Substitutions in an antibody Fv against a thioredoxin-like fold protein

The target was a bacterial thioredoxin-like fold domain-containing protein: MIEVKVLGVGCANCKTTQDLIEKVCDDNDIAINLEKIEDQVKIMEYGIMSTPGVIVDGKIAHAGGIPENNHIIVV

The starting Fv, numbered sequentially along each chain (H: for heavy, L: for light; target residues carry no prefix), was: VH: EVQLLESGGGVVQPGGSLRLSCAASGFTVGNFDLNWVRQAPGRGLEWVSAIYNSGGRTYYADSVKGRFTISRDNSKNTLYLQMNSLRAEDTAVYYCAKDVGILSKQGYKFTIYYWGQGTLVTVSS VL: DIVMTQSPLSLPVTPGEPASISCRSSQSLVDSNGLTFLDWYLQKPGQSPQLLIYLASYRDSGVPDRFSGSGSGTDFTLKISRVEAEDVGVYYCMQNLQIPPTFGQGTRLEIK

Folding the sequences together gives this model.
Amino acid sequence: MIEVKVLGVGCANCKTTQDLIEKVCDDNDIAINLEKIEDQVKIMEYGIMSTPGVIVDGKIAHAGGIPENNHIIVV
Amino acid sequence: EVQLLESGGGVVQPGGSLRLSCAASGFTVGNFDLNWVRQAPGRGLEWVSAIYNSGGRTYYADSVKGRFTISRDNSKNTLYLQMNSLRAEDTAVYYCAKDVGILSKQGYKFTIYYWGQGTLVTVSS
Amino acid sequence: DIVMTQSPLSLPVTPGEPASISCRSSQSLVDSNGLTFLDWYLQKPGQSPQLLIYLASYRDSGVPDRFSGSGSGTDFTLKISRVEAEDVGVYYCMQNLQIPPTFGQGTRLEIK
Repeated sequence: MIEVKVLGVGCANCKTTQDLIEKVCDDNDIAINLEKIEDQVKIMEYGIMSTPGVIVDGKIAHAGGIPENNHIIVV
Repeated sequence: EVQLLESGGGVVQPGGSLRLSCAASGFTVGNFDLNWVRQAPGRGLEWVSAIYNSGGRTYYADSVKGRFTISRDNSKNTLYLQMNSLRAEDTAVYYCAKDVGILSKQGYKFTIYYWGQGTLVTVSS
Repeated sequence: DIVMTQSPLSLPVTPGEPASISCRSSQSLVDSNGLTFLDWYLQKPGQSPQLLIYLASYRDSGVPDRFSGSGSGTDFTLKISRVEAEDVGVYYCMQNLQIPPTFGQGTRLEIK
């Protein structure tokens, strides 16, 4: 089970990012445990400079805007 | 669009110091794993150093440990390699490189994906 | 450190013919989840390295299907089914299962 965290405070881009990740993972039969992190203190503790942020298994996979292919490859 | 541009290479005498810069665009340097990889003239690739996004943990090849320091400045979106006590064997093209994530059914890994054009460091008397 | 050994180091090829490059690691590159931490790079003359193959067998976006990777554990192969002039350069395998990441010595592919 791959742990995915989507970081951001109630933003449209944050919802879009979550929906994209869920769709991409579902389309590829990739099992994930997705958690939304909206607490500003927790977000700051991850060291994210810009939201939405995406953390995969404890590492920052994306920060700022909607994720693009230039940061994550899905197989 | 991810772009990486190295600068600060040049000719330096043994024992000297040099600081390399890597100007990044299309991402925030503090949020991703970044690497320095070098290539001596006519030789293969050698990984030199990395700085990880999480906690800013740094790692070095044994050949440079204690002499080189990797760092970043998020306000300038720039990665640095401070090179001290330079030796002739440090002569190489130095590449700045960024990891990307690879997500699969079995798990997640990073790989070095985006490379700058390189900057030449020549250590010679 | 994990030692990566490539063969051959020099590979002259006639255009249109196949090419095969071997890479061996001093220990298994498979992690506890079954992922294989073996990547292939091409460095064309005067250029920076570029990723060709990741996870031993997956082509990066834009890489022609004449390139294929195979192998597992410690023994890996990169194949080019029909070499073209644009394929000239130095091919490197790399492991990043353990720090430090390590590269093979490189295989220089040349048109003869």

All structures and binding effects described here were predicted by computation, and none was measured.

1. The first mutant carried H:Val100Ala in CDR-H3. The starting design had no reliable pose, so the valine had no known partners. The result was a predicted loss. The mutant could not be placed reliably either, leaving no contacts to explain it.

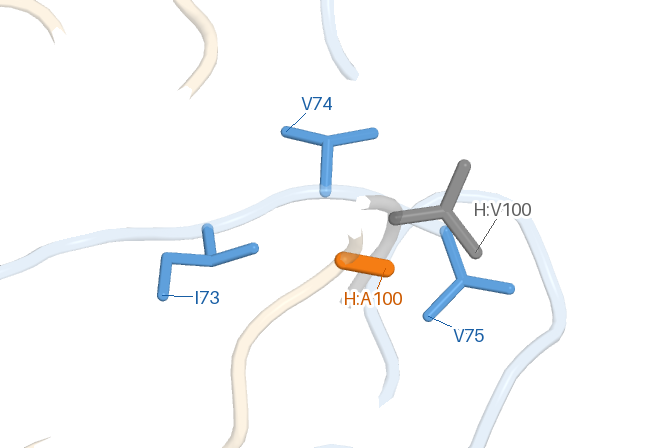
H:Val100Ala, with the old binder laid onto the new pose, showing the old side chain in gray, the new in orange and target Ile73, Val74 and Val75 in blue. In every panel, a dashed line is a polar contact in that particular model; only those that persist from model to model count as bonds in the text.

2. H:Gly101Phe + H:Ser104Thr changed two other CDR-H3 residues without known partners. A predicted gain made this mutant the parent. In its well-defined pose, H:Phe101 lay against Val56 and Ala61 and formed backbone hydrogen bonds with His71 and Ile73, while H:Thr104 met Val75. The loop appeared to pair with a target strand and cover nearby hydrophobic surface, though neither substitution was tested alone.

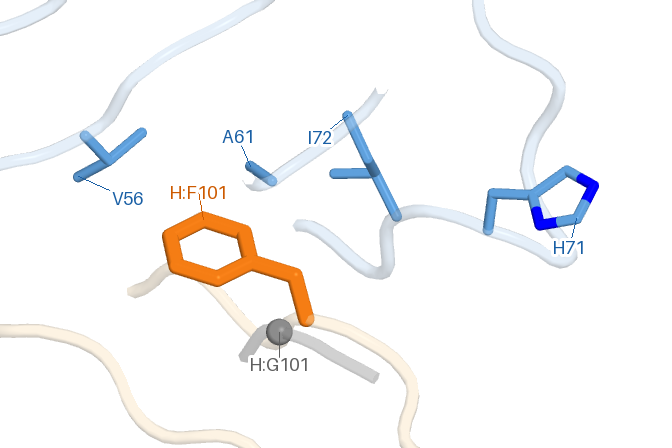
H:Gly101Phe with target Val56, Ala61, His71 and Ile72.

3. H:Leu103Phe + H:Tyr108Trp + L:Tyr58Thr replaced CDR-H3 contacts with Ile2 and Ile30 (H:Leu103) and with Val56 and Asp57 (H:Tyr108), plus a CDR-L2 contact with Val75. The predicted loss was large, and no dependable pose remained. Crowding by the bulkier rings or removal of the light-chain ring could have been responsible.

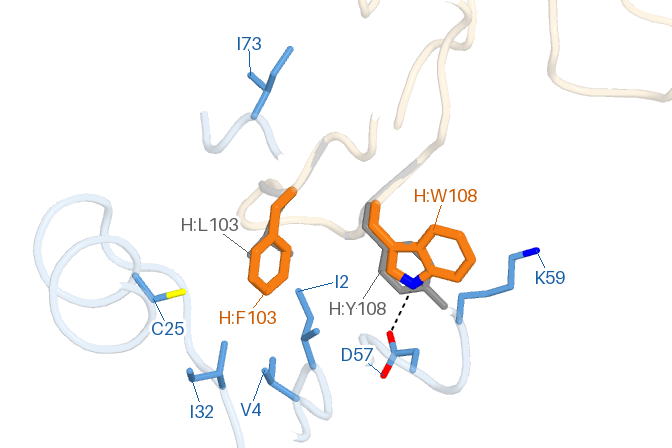
H:Leu103Phe + H:Tyr108Trp with target residues including Ile2, Cys25, Asp57 and Lys59.

4. In H:Phe32Leu + H:Val100Ala + H:Tyr114Phe, the old residues had touched His62 from CDR-H1, and His71 and Asn70 from CDR-H3, respectively. The mutant gave a predicted gain and became the parent. H:Leu32 and H:Phe114 kept their partners, H:Ala100 only grazed the target, and H:Thr28 and H:Asn31 gained hydrogen bonds to the backbones of Ala63 and Gly47. CDR-H1 may have settled closer. Since H:Val100Ala alone had been unfavorable, it was either outweighed or dependent on context.

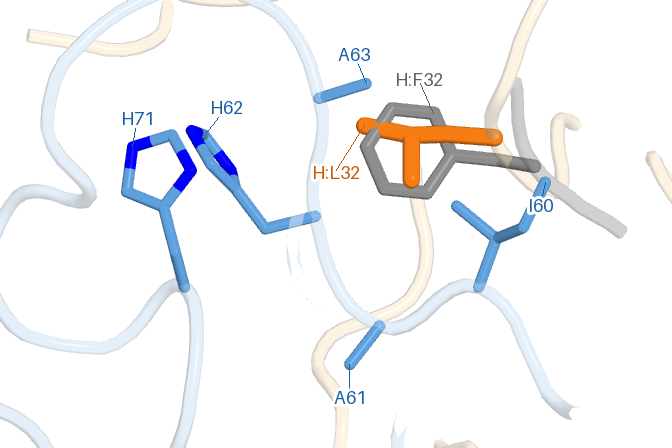
H:Phe32Leu with target Ile60, Ala61, His62, Ala63 and His71.

5. H:Phe110Met replaced a CDR-H3 ring that only brushed Ile60. This substitution produced a large predicted gain and was carried forward. The methionine lay against Lys59, and CDR-H1 added contacts with His71 and Ala63. A flexible side chain probably fitted the lysine's aliphatic stem better than a rigid ring.

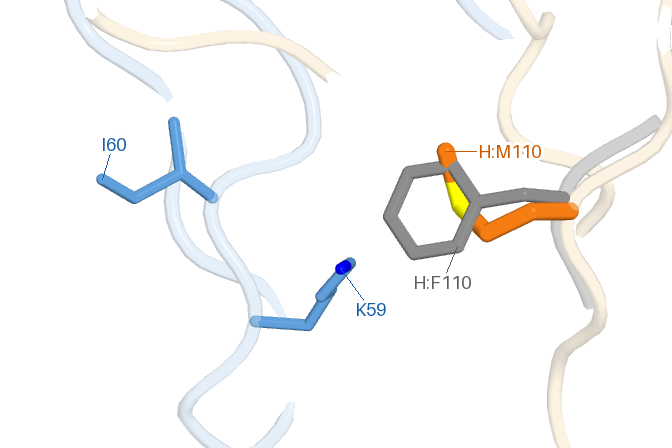
H:Phe110Met with target Lys59 and Ile60.

6. H:Leu32Phe + H:Leu103Tyr + L:Tyr58His altered the residues touching His62, the Ile2 and Val56 pair, and Val75, respectively. A large predicted loss followed, and the pose became uncertain. As in mutant 3, an aromatic H:103 accompanied removal of L:Tyr58, so their effects could not be separated.

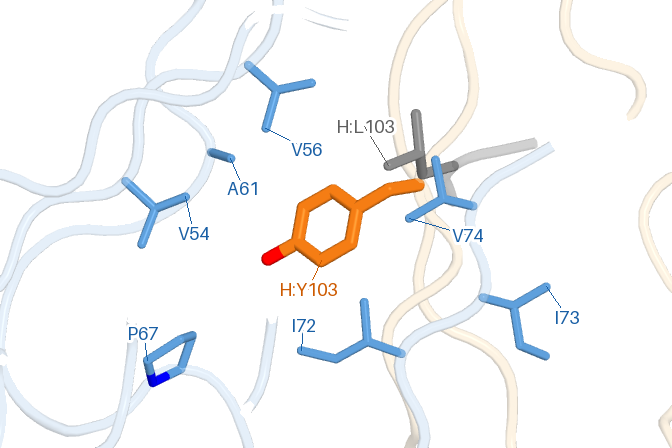
H:Leu103Tyr with target residues including Val56, Ile72, Ile73 and Val74.

7. H:Phe101Tyr + H:Met110Ile + H:Tyr113Glu lay wholly within CDR-H3. The phenylalanine had contacted Val56, Lys59, Ala61 and Ile72, the methionine Lys59, and the tyrosine Asn70 and Ile73. Together they caused a large predicted loss. H:Tyr101 hydrogen-bonded to the Ile60 backbone but left Val56 and Ile72, while the other two scarcely reached their partners. The new bond apparently could not repay the lost packing and the tyrosine's former hydrogen bond to Asn70.

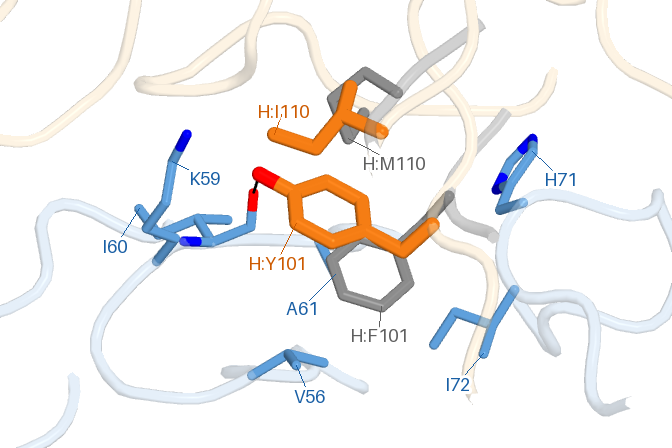
H:Phe101Tyr + H:Met110Ile with target residues including Val56, Lys59, Ile60 and Ile72.

8. Next came H:Ser54Arg + H:Leu103Phe + H:Tyr113Phe. The CDR-H2 serine had skimmed Tyr46, Gly47 and Ile60, the leucine had rested on Ile2 and Val56, and the tyrosine had hydrogen-bonded to Asn70. The outcome was a large predicted loss without a credible pose. All three mutants with a ring at H:103 had now behaved alike, suggesting limited room there, although each carried other substitutions.

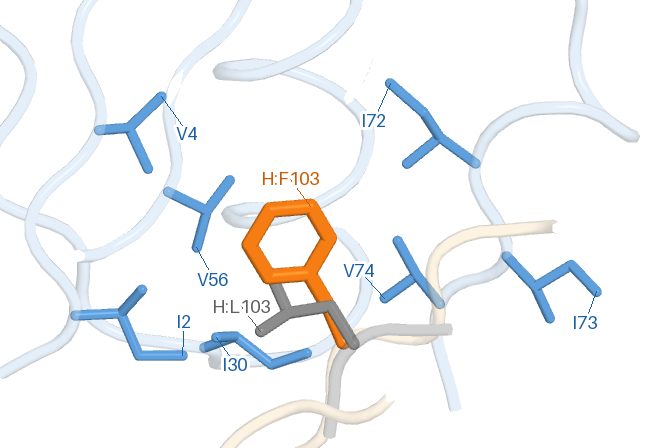
H:Leu103Phe with target residues including Ile2, Val4, Ile30 and Val56.

9. H:Thr104Trp enlarged a CDR-H3 residue that touched Val75. It brought a large predicted loss. The tryptophan still reached Val75, but H:Gly26, H:Phe27 and H:Lys98 lost interactions with His71. Accommodating the indole may have shifted the Fv enough to disturb distant contacts.

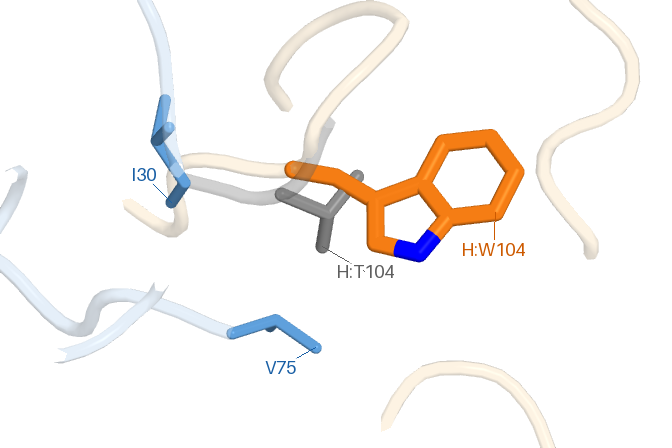
H:Thr104Trp with target Ile30 and Val75.

10. H:Asn31Asp put a charge on a CDR-H1 residue that hydrogen-bonded to the Gly47 and Met49 backbones and touched Ile48, Met49 and Ala63. A predicted loss resulted. The aspartate bonded to Met49 and Ser50, and H:Thr28 lost its backbone pairing with Ala63. Unlike an amide, a carboxylate cannot donate a hydrogen bond, which plausibly released Gly47 and displaced the loop.

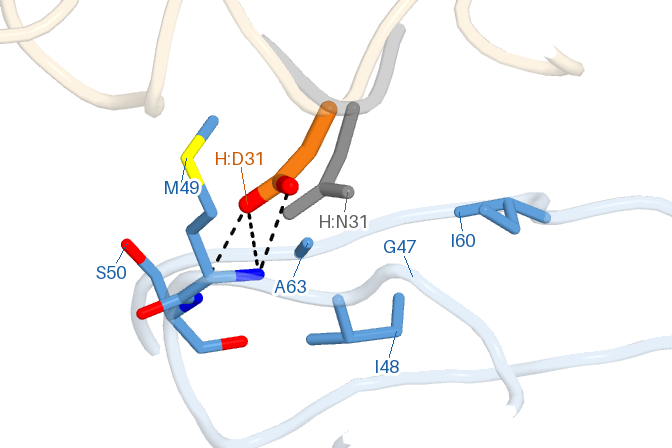
H:Asn31Asp with target residues including Gly47, Met49, Ser50 and Ala63.

11. H:Asp33Trp + H:Leu103Met + H:Tyr108Thr replaced a CDR-H1 aspartate salt-bridged to Lys59, the leucine on Ile2 and Val56, and a tyrosine now resting on Lys59. The combination showed a predicted loss. H:Met103 additionally reached Cys25, Ile72 and Val74, and H:Thr108 hydrogen-bonded to Lys59, but H:Trp33 found no lasting partner. The missing salt bridge may have outweighed the additions.

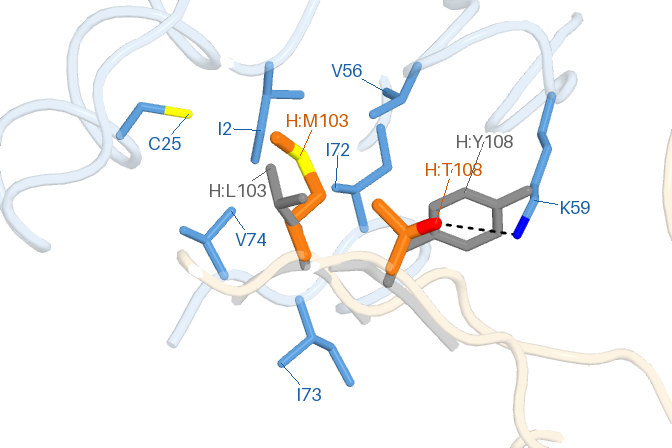
H:Leu103Met + H:Tyr108Thr with target residues including Ile2, Cys25, Val56 and Lys59.

12. H:Leu34Met + H:Ser54Asn + L:Tyr54Phe changed a CDR-H1 leucine without stable target contact, the serine near Ile60, and a framework tyrosine on Val75. This yielded a predicted gain and a new parent. L:Phe54 covered both Ile73 and Val75, H:Asn54 met Ile60, and H:Asn53 bonded to the Ile60 backbone; H:Met34 still lacked a partner. Fuller coverage of these hydrophobic residues probably helped, but no single substitution could be credited.

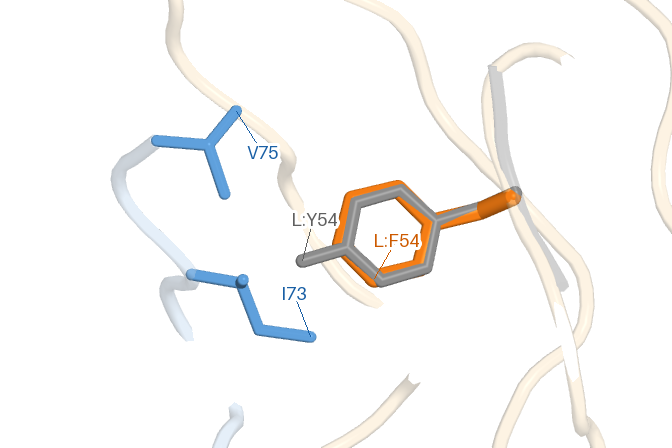
L:Tyr54Phe with target Ile73 and Val75.

13. H:Asp33Lys + H:Met110Glu + L:Phe54Met exchanged two partners of Lys59 and the ring over Ile73 and Val75. The net effect was a predicted loss. H:Glu110 formed its own salt bridge to Lys59, but H:Lys33 made no stable contact and L:Met54 reached only Ile73. Relocating the bridge seemingly did not offset a positive charge near Lys59, reduced packing, or both.

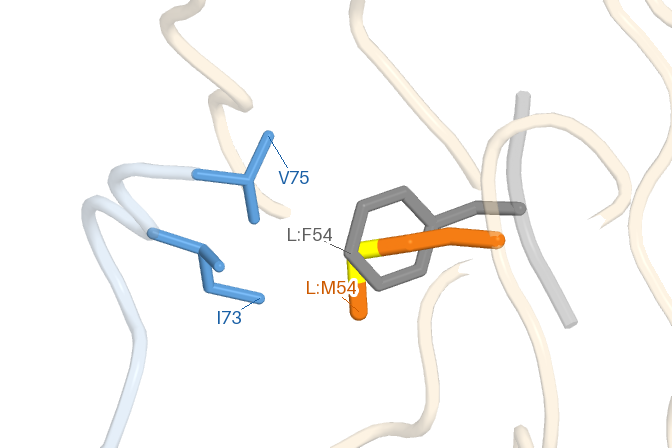
L:Phe54Met with target Ile73 and Val75.

14. H:Phe101Gly + H:Tyr113Phe + L:Asp60Ile changed the ring on Val56, Lys59, Ala61 and Ile72, the tyrosine bonded to Asn70, and a CDR-L2 aspartate grazing Asn70 and Ile73. The mutant suffered a large predicted loss. L:Ile60 met Ile73, but H:Gly101 kept only its backbone pairing with Ile73, H:Phe113 disengaged, and the H:Asp33 salt bridge disappeared. Losing the packing of both aromatic residues was the likely cause.

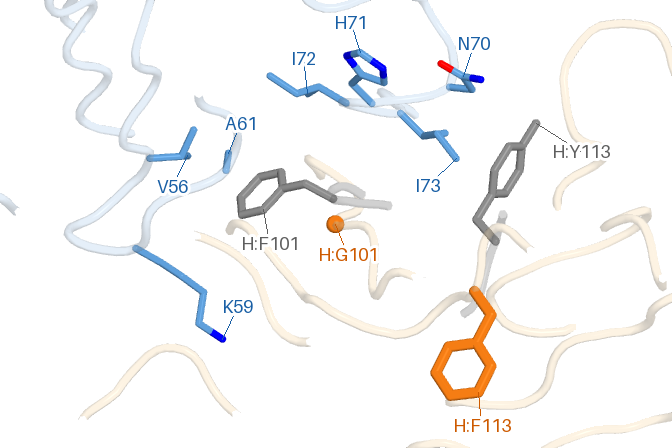
H:Phe101Gly + H:Tyr113Phe with target residues including Val56, Ala61, Asn70 and Ile73.

15. In H:Gly30Arg + H:Ile102His + L:Phe54Met, the CDR-H1 glycine had lightly touched Met49, the CDR-H3 isoleucine had lain on Ile73, and the phenylalanine on Ile73 and Val75. There was a large predicted loss, and the Fv could no longer be placed reliably. A polar histidine may have suited Ile73 poorly, though no contacts were available to show this.

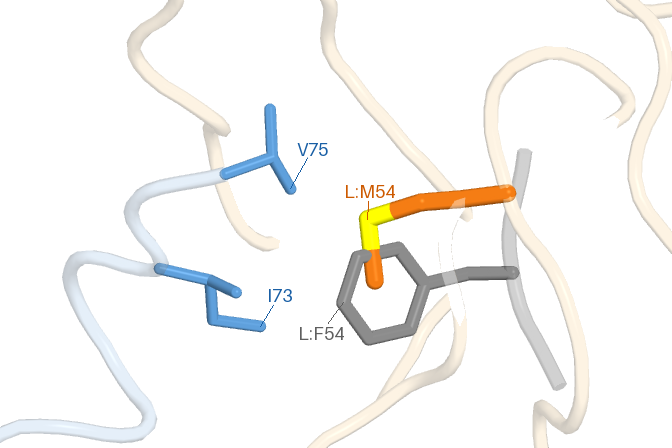
L:Phe54Met beside target Ile73 and Val75.

16. H:Gly30Arg + L:Asp60Glu altered two marginal contacts, one with Met49 and the other with Asn70 and Ile73. The pair gave a large predicted loss. H:Arg30 lay against Met49, whereas H:Asn31 lost its packing and hydrogen bond there; L:Glu60 only brushed Ile73. The arginine, shared with mutant 15, may have unsettled CDR-H1.

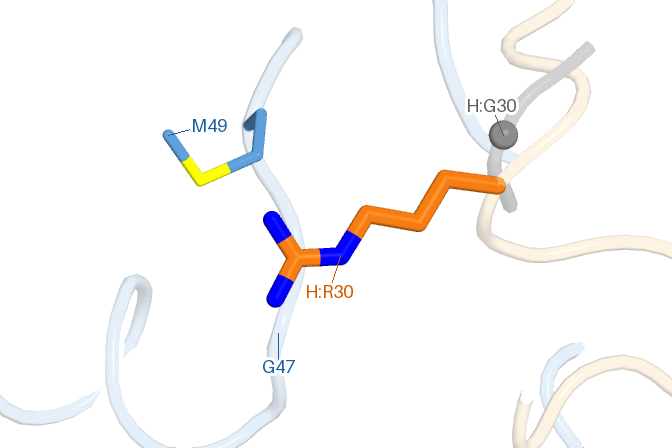
H:Gly30Arg with target Gly47 and Met49.

17. H:Ala100Ser added a hydroxyl to a residue in faint contact with Asn70, His71 and Ile73. Predicted binding was essentially unchanged, and the parent was retained. The serine hydrogen-bonded to the Asn70 backbone, perhaps just repaying the cost of removing its hydroxyl from water.

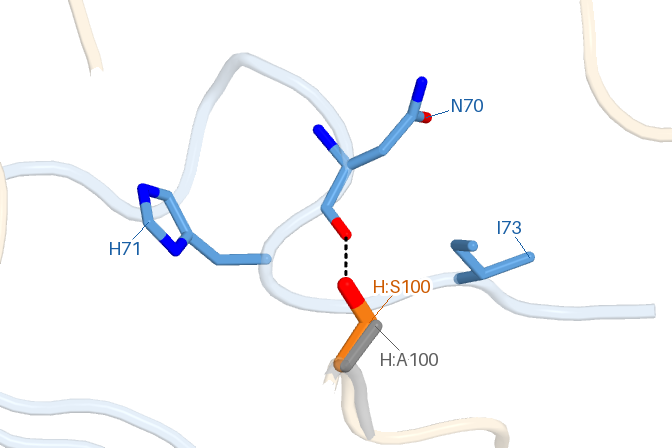
H:Ala100Ser with target Asn70, His71 and Ile73.

The best design was mutant 12, which also inherited the substitutions of mutants 2, 4 and 5 and showed a large predicted gain over the start, with a confidently modelled interface. Its sequence was: VH: EVQLLESGGGVVQPGGSLRLSCAASGFTVGNLDMNWVRQAPGRGLEWVSAIYNNGGRTYYADSVKGRFTISRDNSKNTLYLQMNSLRAEDTAVYYCAKDAFILTKQGYKMTIYFWGQGTLVTVSS VL: DIVMTQSPLSLPVTPGEPASISCRSSQSLVDSNGLTFLDWYLQKPGQSPQLLIFLASYRDSGVPDRFSGSGSGTDFTLKISRVEAEDVGVYYCMQNLQIPPTFGQGTRLEIK

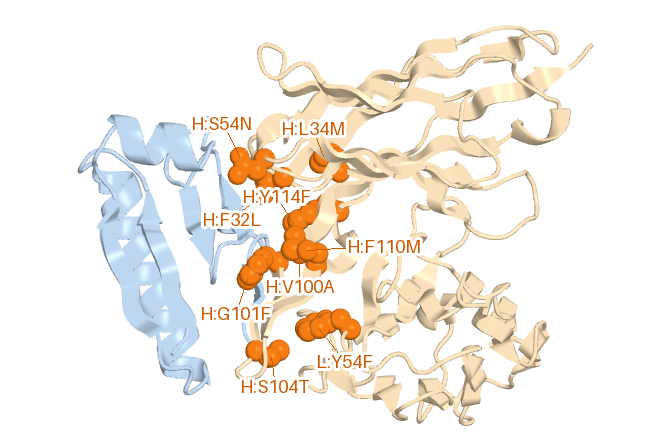
The final complex, with the target pale blue, the binder pale orange and side chains differing from the start as orange spheres.

Against this target, the predictions favored a CDR-H3 whose backbone paired with His71, Ile73 and Val75 while its side chains covered hydrophobic surface. That meant phenylalanine at H:101 over Val56, Ala61 and Ile72, aliphatic residues at H:102 and H:103, and a compact threonine at H:104. H:Tyr113 supplied a hydrogen bond to Asn70, and rings at L:54 and L:58 together covered Ile73 and Val75. Lys59 was best served by an acidic H:33 and a flexible methionine at H:110, and the Gly47 to Met49 loop by a neutral amide at H:31.

Single substitutions argued against tryptophan at H:104, aspartate at H:31 and phenylalanine at H:110. Combined substitutions argued, less directly, against a ring at H:103, arginine at H:30, and replacing H:Asp33, H:Phe101 or H:Tyr113. An added contact generally brought no predicted gain when it came at the expense of these interactions.